The target was the START domain of Arabidopsis ATHB-14 (UniProt O04291).

Target sequence: DANNPAGLLSIAEEALAEFLSKATGTAVDWVQMIGMKPGPDSIGIVAISRNCSGIAARACGLVSLEPMKVAEILKDRPSWLRDCRSVDTLSVIPAGNGGTIELIYTQMYAPTTLAAARDFWTLRYSTCLEDGSYVVCERSLTSATGGPTGPPSSNFVRAEMKPSGFLIRPCDGGGSILHIVDHVDLDAWSVPEVMRPLYESSKILAQKMTVAALRHVRQIAQETSGEVQ

Starting antibody Fv, numbered sequentially along each chain: VH: QVQLVQSGAEVKKPGASVKVSCKGSGYTFTSYYMYWVRQAPGQGLEWIGYINPNSGGTTYNQKFKDRATMTVDKSISTAYMELSRLRSDDTAVYYCTRVGSESPHYMDVWGQGTLVTVSS VL: DIVMTQSPDSLAVSLGERATINCKSSQSVLYSSNNKNYLTWYQQKPGQPPKLLIYWASTRESGVPDRFSGSGSGTDFTLTISSLQAEDVAVYHCQQYYSLPLTFGQGTKLEIK

All structures and effects on binding below are computed predictions, plausible perhaps, but never measured.

The first variant modeled was heavy N52T and S55E with light N34W, and it appeared to leave predicted binding as poor as before. Neither the starting design nor this variant, altered in CDR-H2 and CDR-L1, settled convincingly on the target, so there were no contacts to compare. The mutations were dropped.

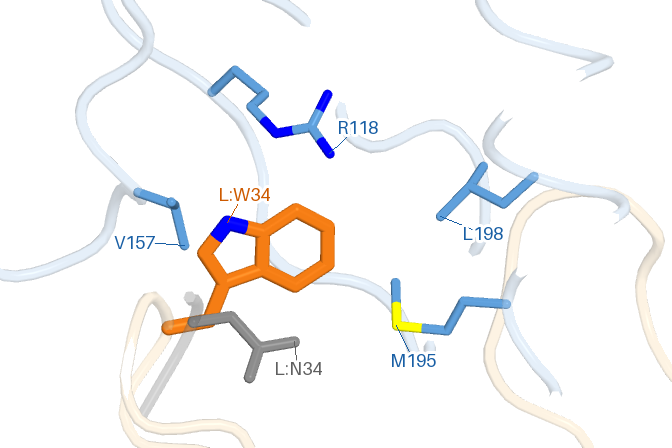
Light N34W near target Arg118, Val157, Met195 and Leu198, with the old binder laid onto the new pose, the old side chain gray, the new one orange and target residues blue. Only one of the repeated predictions is pictured each time, with dashes for its possible hydrogen bonds; the text goes by what most predictions agree on, which may be fewer bonds.

Heavy S103K and light S99N, when placed in the starting design, left predicted binding where it was. A positive charge in CDR-H3 and an amide in CDR-L3 produced no reliable placement on the target, and the starting design was retained.

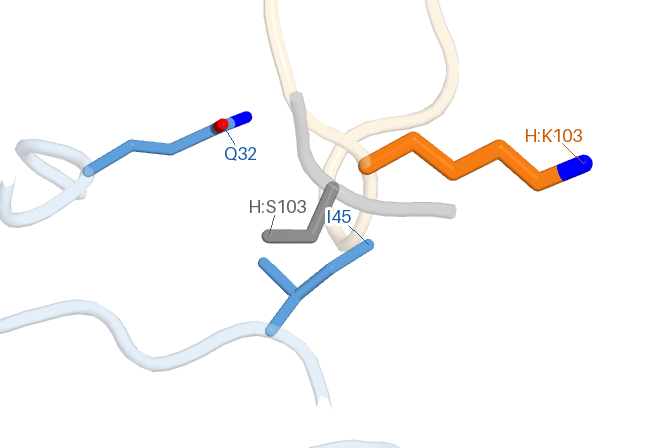
Heavy S103K near target Gln32 and Ile45, with the old binder laid onto the new pose.

With light L100F engineered in, the antibody was predicted to be an equally poor partner. The larger, aromatic side chain in CDR-L3 still left its position on the target uncertain, and the mutation was set aside.

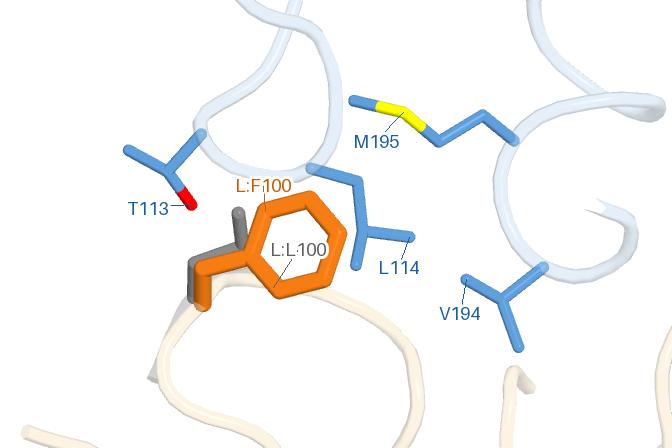
Light L100F near target Thr113, Leu114, Val194 and Met195, with the old binder laid onto the new pose.

Next came heavy S31D and V99E, which greatly improved predicted binding. The antibody now took up a well-defined pose, in which heavy Asp31 of CDR-H1 hydrogen-bonded to Ser154 in a target loop. A carboxylate is a good acceptor for a serine hydroxyl, which may have helped fix the pose. Heavy Glu99 in CDR-H3 made no consistent contact, but an indirect effect was possible, so neither mutation could be credited alone. This variant became the best design so far.

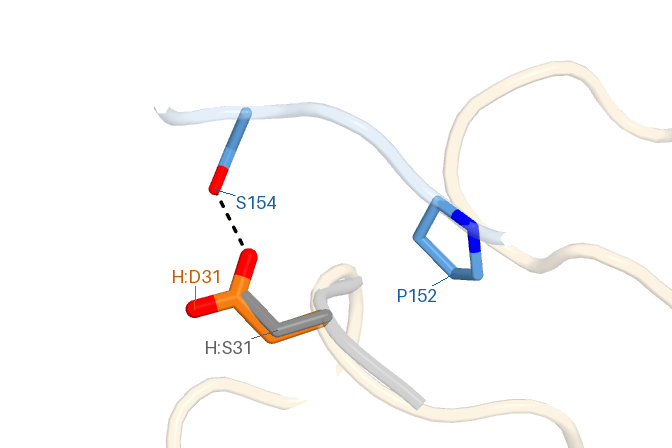
Heavy S31D near target Pro152 and Ser154, with the old binder laid onto the new pose.

As for the variant with heavy D31W, N54Y and G57Y plus light Y31N and Y98F, it was predicted to bind far worse than the best design so far. The defined pose was lost. Beforehand, heavy Asp31 had bonded to target Ser154, while heavy Asn54 had only grazed target Pro152 and Ser153, and heavy Gly57 target Thr149. Light Tyr31 had hydrogen-bonded to target Lys75 and Glu102 and rested against Thr89 and Val92. Light Tyr98 had lain against target Val92 and paired with its backbone, as phenylalanine could in principle also do. Losing the heavy Asp31 carboxylate or the light Tyr31 ring was a plausible cause, though neither was isolated. All five mutations were discarded.

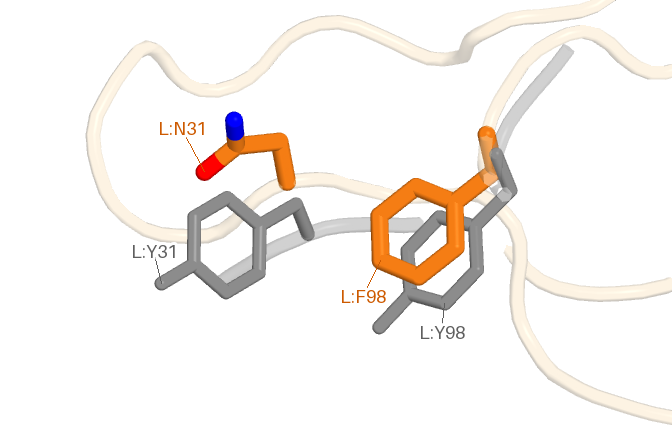
Light Y31N and Y98F, with the old binder laid onto the new pose.

The next model combined heavy T97A, E99S and S103K with light Y98W and S99N, and these appeared to enhance predicted binding. None of the three heavy positions touched the target consistently, before or after. Light Trp98 kept the backbone pairing and packing with target Val92 and added a hydrogen bond to its backbone, while light Asn99 bonded to that backbone as serine had. Heavy His105 lost its contact with target Leu90. The added bond may have helped, as may the less negative CDR-H3, but the contacts did not settle which. All five mutations were carried forward.

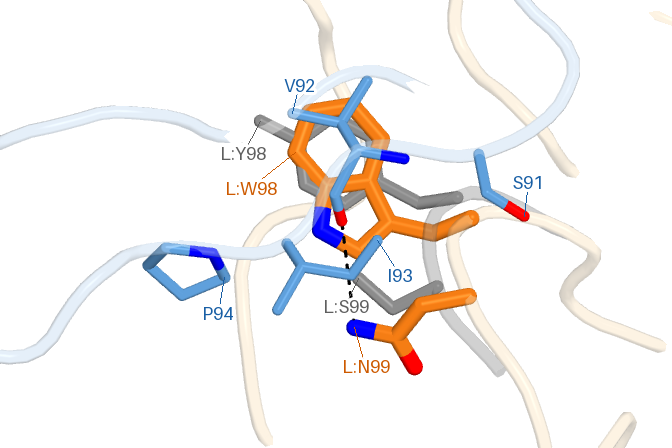
Light Y98W and S99N beside target Ser91, Val92, Ile93 and Pro94.

Heavy Y33L and N52V with light Y38T, when placed in the best design so far, shifted predicted binding sharply for the worse. No dependable pose remained. Heavy Tyr33 had hydrogen-bonded to the target backbone at Thr149 and Gly150, and heavy Asn52 at Gly150 and Pro151, both also fitting against this proline-rich loop. Light Tyr38 had bonded to the backbone of target Thr89. Leucine and valine side chains cannot form hydrogen bonds, and threonine has much less reach than tyrosine, so the variant probably lost its hold on the target's exposed backbone. It was not kept.

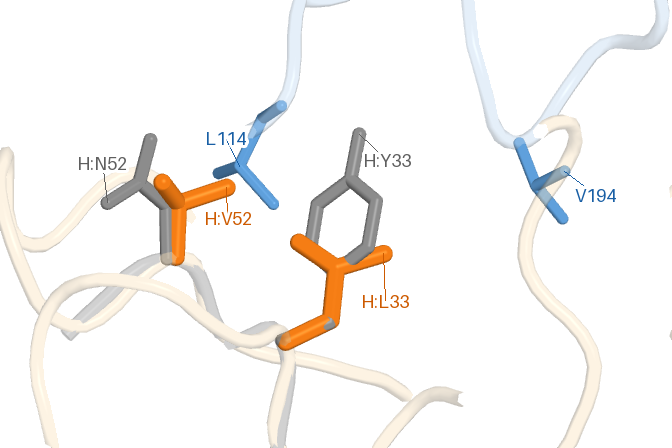
Heavy Y33L and N52V near target Leu114 and Val194, with the old binder laid onto the new pose.

With heavy D31K, S55H and E102Q and light Y31N built in, the antibody was predicted to be a far looser partner. Again it had no clear placement. Heavy Ser55 had only brushed target Thr149, and heavy Glu102 had made no lasting contact. The likelier causes were the charge reversal at heavy Asp31, the partner of target Ser154, and the loss of light Tyr31, which had lain against target Thr89 and Val92 and bonded to target Glu102. Both variants that replaced these two residues together lost the pose, although their separate roles remained unknown. The mutations were dropped.

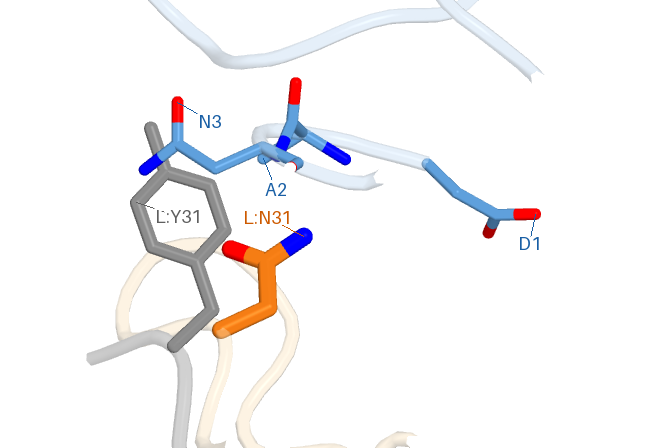
Light Y31N near target Asp1, Ala2 and Asn3, with the old binder laid onto the new pose.

Then came heavy N54Y, E102Y and P104A with the reversion light W98Y, which together improved predicted binding. Where heavy Asn54 had packed against only target Pro152, tyrosine extended along Pro152, Ser153 and Ser154. Heavy Tyr102 reached Tyr105 and Gln107 on a target strand, which glutamate had not engaged. Heavy Pro104 had skimmed target Thr89 and Leu90, and alanine skimmed only Leu90, while neighboring heavy Lys103 came to rest against target Asp88. Light Tyr98 gave up tryptophan's extra hydrogen bond but kept the backbone pairing and packing with target Val92.

Broader coverage by the new heavy-chain rings was a reasonable explanation, though no mutation was tested alone. The result also showed that heavy N54Y, earlier part of a variant that lost the pose, could be accommodated. This became the best design so far.

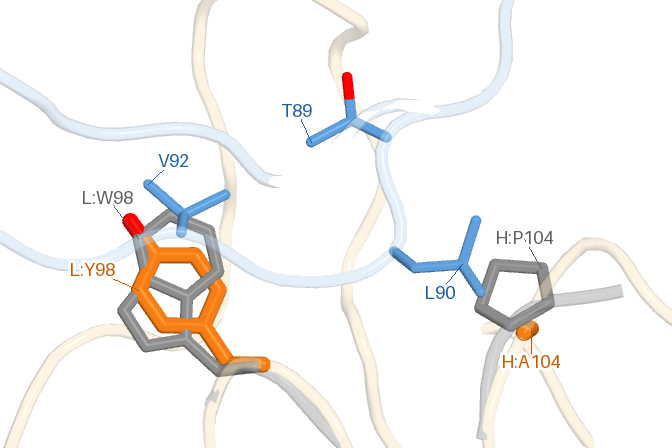
Light W98Y and heavy P104A beside target Thr89, Leu90 and Val92.

As for the heavy Y102M variant, it was predicted to bind about the same. Methionine traded the ring's packing against target Tyr105 and Gln107 for glancing contacts with those residues and with Leu90, Pro151 and Pro152. Light Tyr31 and Ser33 gained hydrogen bonds to target Lys75, while heavy Tyr33 lost its bonds to the backbone of target Thr149 and Gly150. These shifts may have offset each other, and tyrosine stayed.

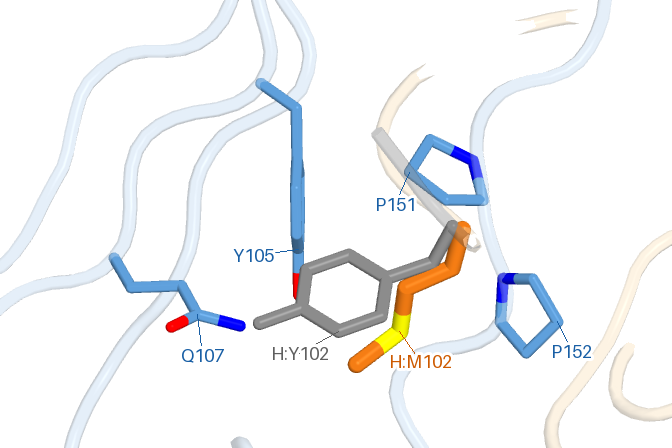
Heavy Y102M among target Tyr105, Gln107, Pro151 and Pro152.

Modeled next were heavy S101D and Y102K, which appeared to leave predicted binding essentially unaffected. Heavy residue 101 made no regular contact as either serine or aspartate. Lysine lost the tyrosine's packing and only brushed target Leu90, Gln107, Pro151 and Pro152. Perhaps in compensation, heavy Lys103 hydrogen-bonded to target Ser86 and leaned on Tyr105, and heavy Gln62 met target Asp1. Neither mutation was adopted.

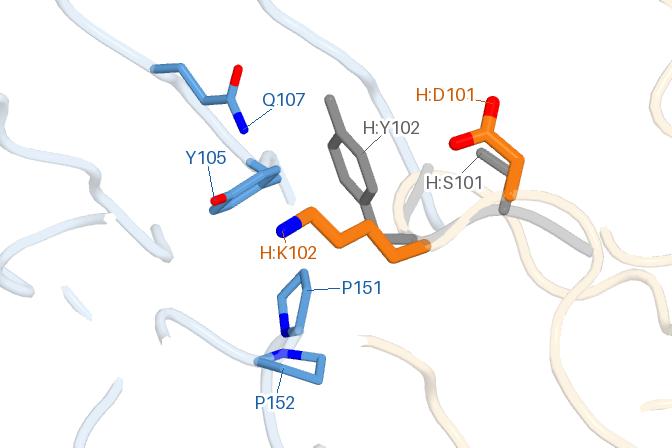
Heavy Y102K and S101D with target Tyr105, Gln107, Pro151 and Pro152.

Heavy Y102K, when placed alone in the best design so far, left predicted binding roughly where it was. In place of the ring's packing, lysine made faint contacts with target Leu90, Tyr105, Pro151, Pro152 and Ser154. Elsewhere, heavy Asn52 packed against target Thr149, the backbone of heavy Thr58 bonded to the same residue, and light Tyr31 bonded to target Lys75. The similar outcome with and without heavy S101D suggested that the aspartate mattered little. Tyrosine was again retained.

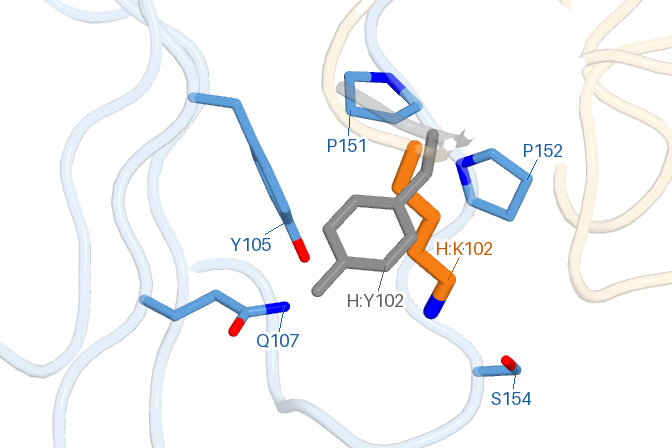
Heavy Y102K with target Tyr105, Gln107, Pro151, Pro152 and Ser154.

With heavy S101D and Y102K and light L100F engineered in, the antibody was expected to be much the same partner. Light Phe100 sat against target Pro148 as leucine had, so the larger hydrophobic group brought no evident benefit. Heavy Lys102 left target Tyr105 and Gln107 and only grazed Leu90, Pro151 and Pro152, while heavy Lys103 again picked up target Ser86 and Tyr105. The variant was not carried forward.

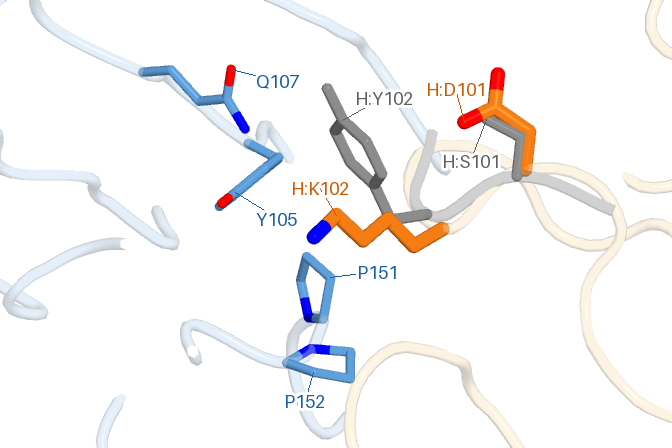
Heavy Y102K and S101D beside target Tyr105, Gln107, Pro151 and Pro152.

Then came heavy S101D and Y102Q, which tended to leave predicted binding alone. Heavy Asp101 still found no stable partner, and glutamine replaced the ring's packing with slight contacts to target Leu90, Gln107, Pro151 and Pro152. Heavy Thr59 met target Ala2, and hydrogen bonds formed from heavy Lys103 to target Ser86 and from light Tyr31 to target Lys75. Heavy position 102 thus seemed tolerant, possibly because other contacts adjusted around it. The best design so far was unchanged.

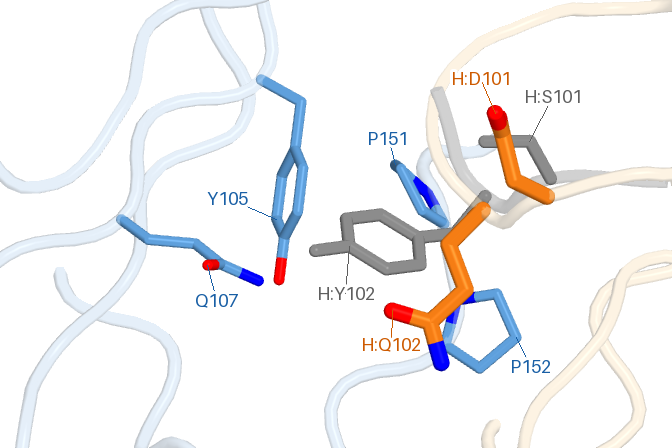
Heavy Y102Q and S101D with target Tyr105, Gln107, Pro151 and Pro152.

The best design overall differed from the start by heavy S31D, N54Y, T97A, V99S, E102Y, S103K and P104A and light S99N. It was predicted to bind far better than the start, with a confidently modeled interface.

Its sequence: VH: QVQLVQSGAEVKKPGASVKVSCKGSGYTFTDYYMYWVRQAPGQGLEWIGYINPYSGGTTYNQKFKDRATMTVDKSISTAYMELSRLRSDDTAVYYCARSGSYKAHYMDVWGQGTLVTVSS VL: DIVMTQSPDSLAVSLGERATINCKSSQSVLYSSNNKNYLTWYQQKPGQPPKLLIYWASTRESGVPDRFSGSGSGTDFTLTISSLQAEDVAVYHCQQYYNLPLTFGQGTKLEIK

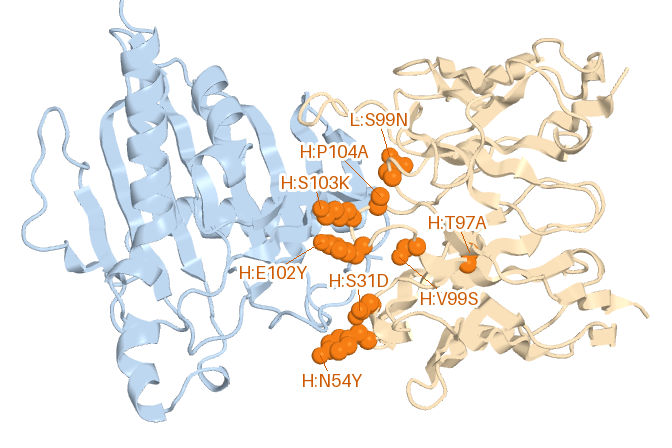
The whole final complex, with the target pale blue, the binder pale orange and side chains that differ from the start as orange spheres.

The predictions favored a binder that held two parts of the target, largely through packing and hydrogen bonds to exposed backbone. One was the loop from Pro148 to Ser154. Heavy Tyr33, Tyr50, Asn52 and Thr59 offered hydroxyl or amide groups to its backbone, heavy Asp31 supplied an acceptor for target Ser154, and heavy Tyr54 laid a ring along the loop. At light position 100, either leucine or phenylalanine covered target Pro148.

The other was the strand surface around target Thr89, Val92 and Glu102. Here light Tyr31 combined ring packing with a bond to target Glu102, light Tyr38 reached the backbone of target Thr89, and light Tyr98 and Asn99 bonded to that of target Val92. Tryptophan also fitted at light position 98, where the pairing ran through the main chain. Heavy Lys103 and framework Lys65 added salt bridges to target Asp88 and Asp1, respectively.

Heavy position 102 accepted tyrosine, methionine, lysine or glutamine with little predicted difference, and heavy position 101 accepted serine or aspartate. What the predictions disfavored were combinations that put aliphatic residues at heavy 33 and 52 and a short one at light 38, or that replaced both heavy Asp31 and light Tyr31. Those residues were only ever replaced in groups, so the evidence favored preserving their rings and hydrogen-bonding groups as a set.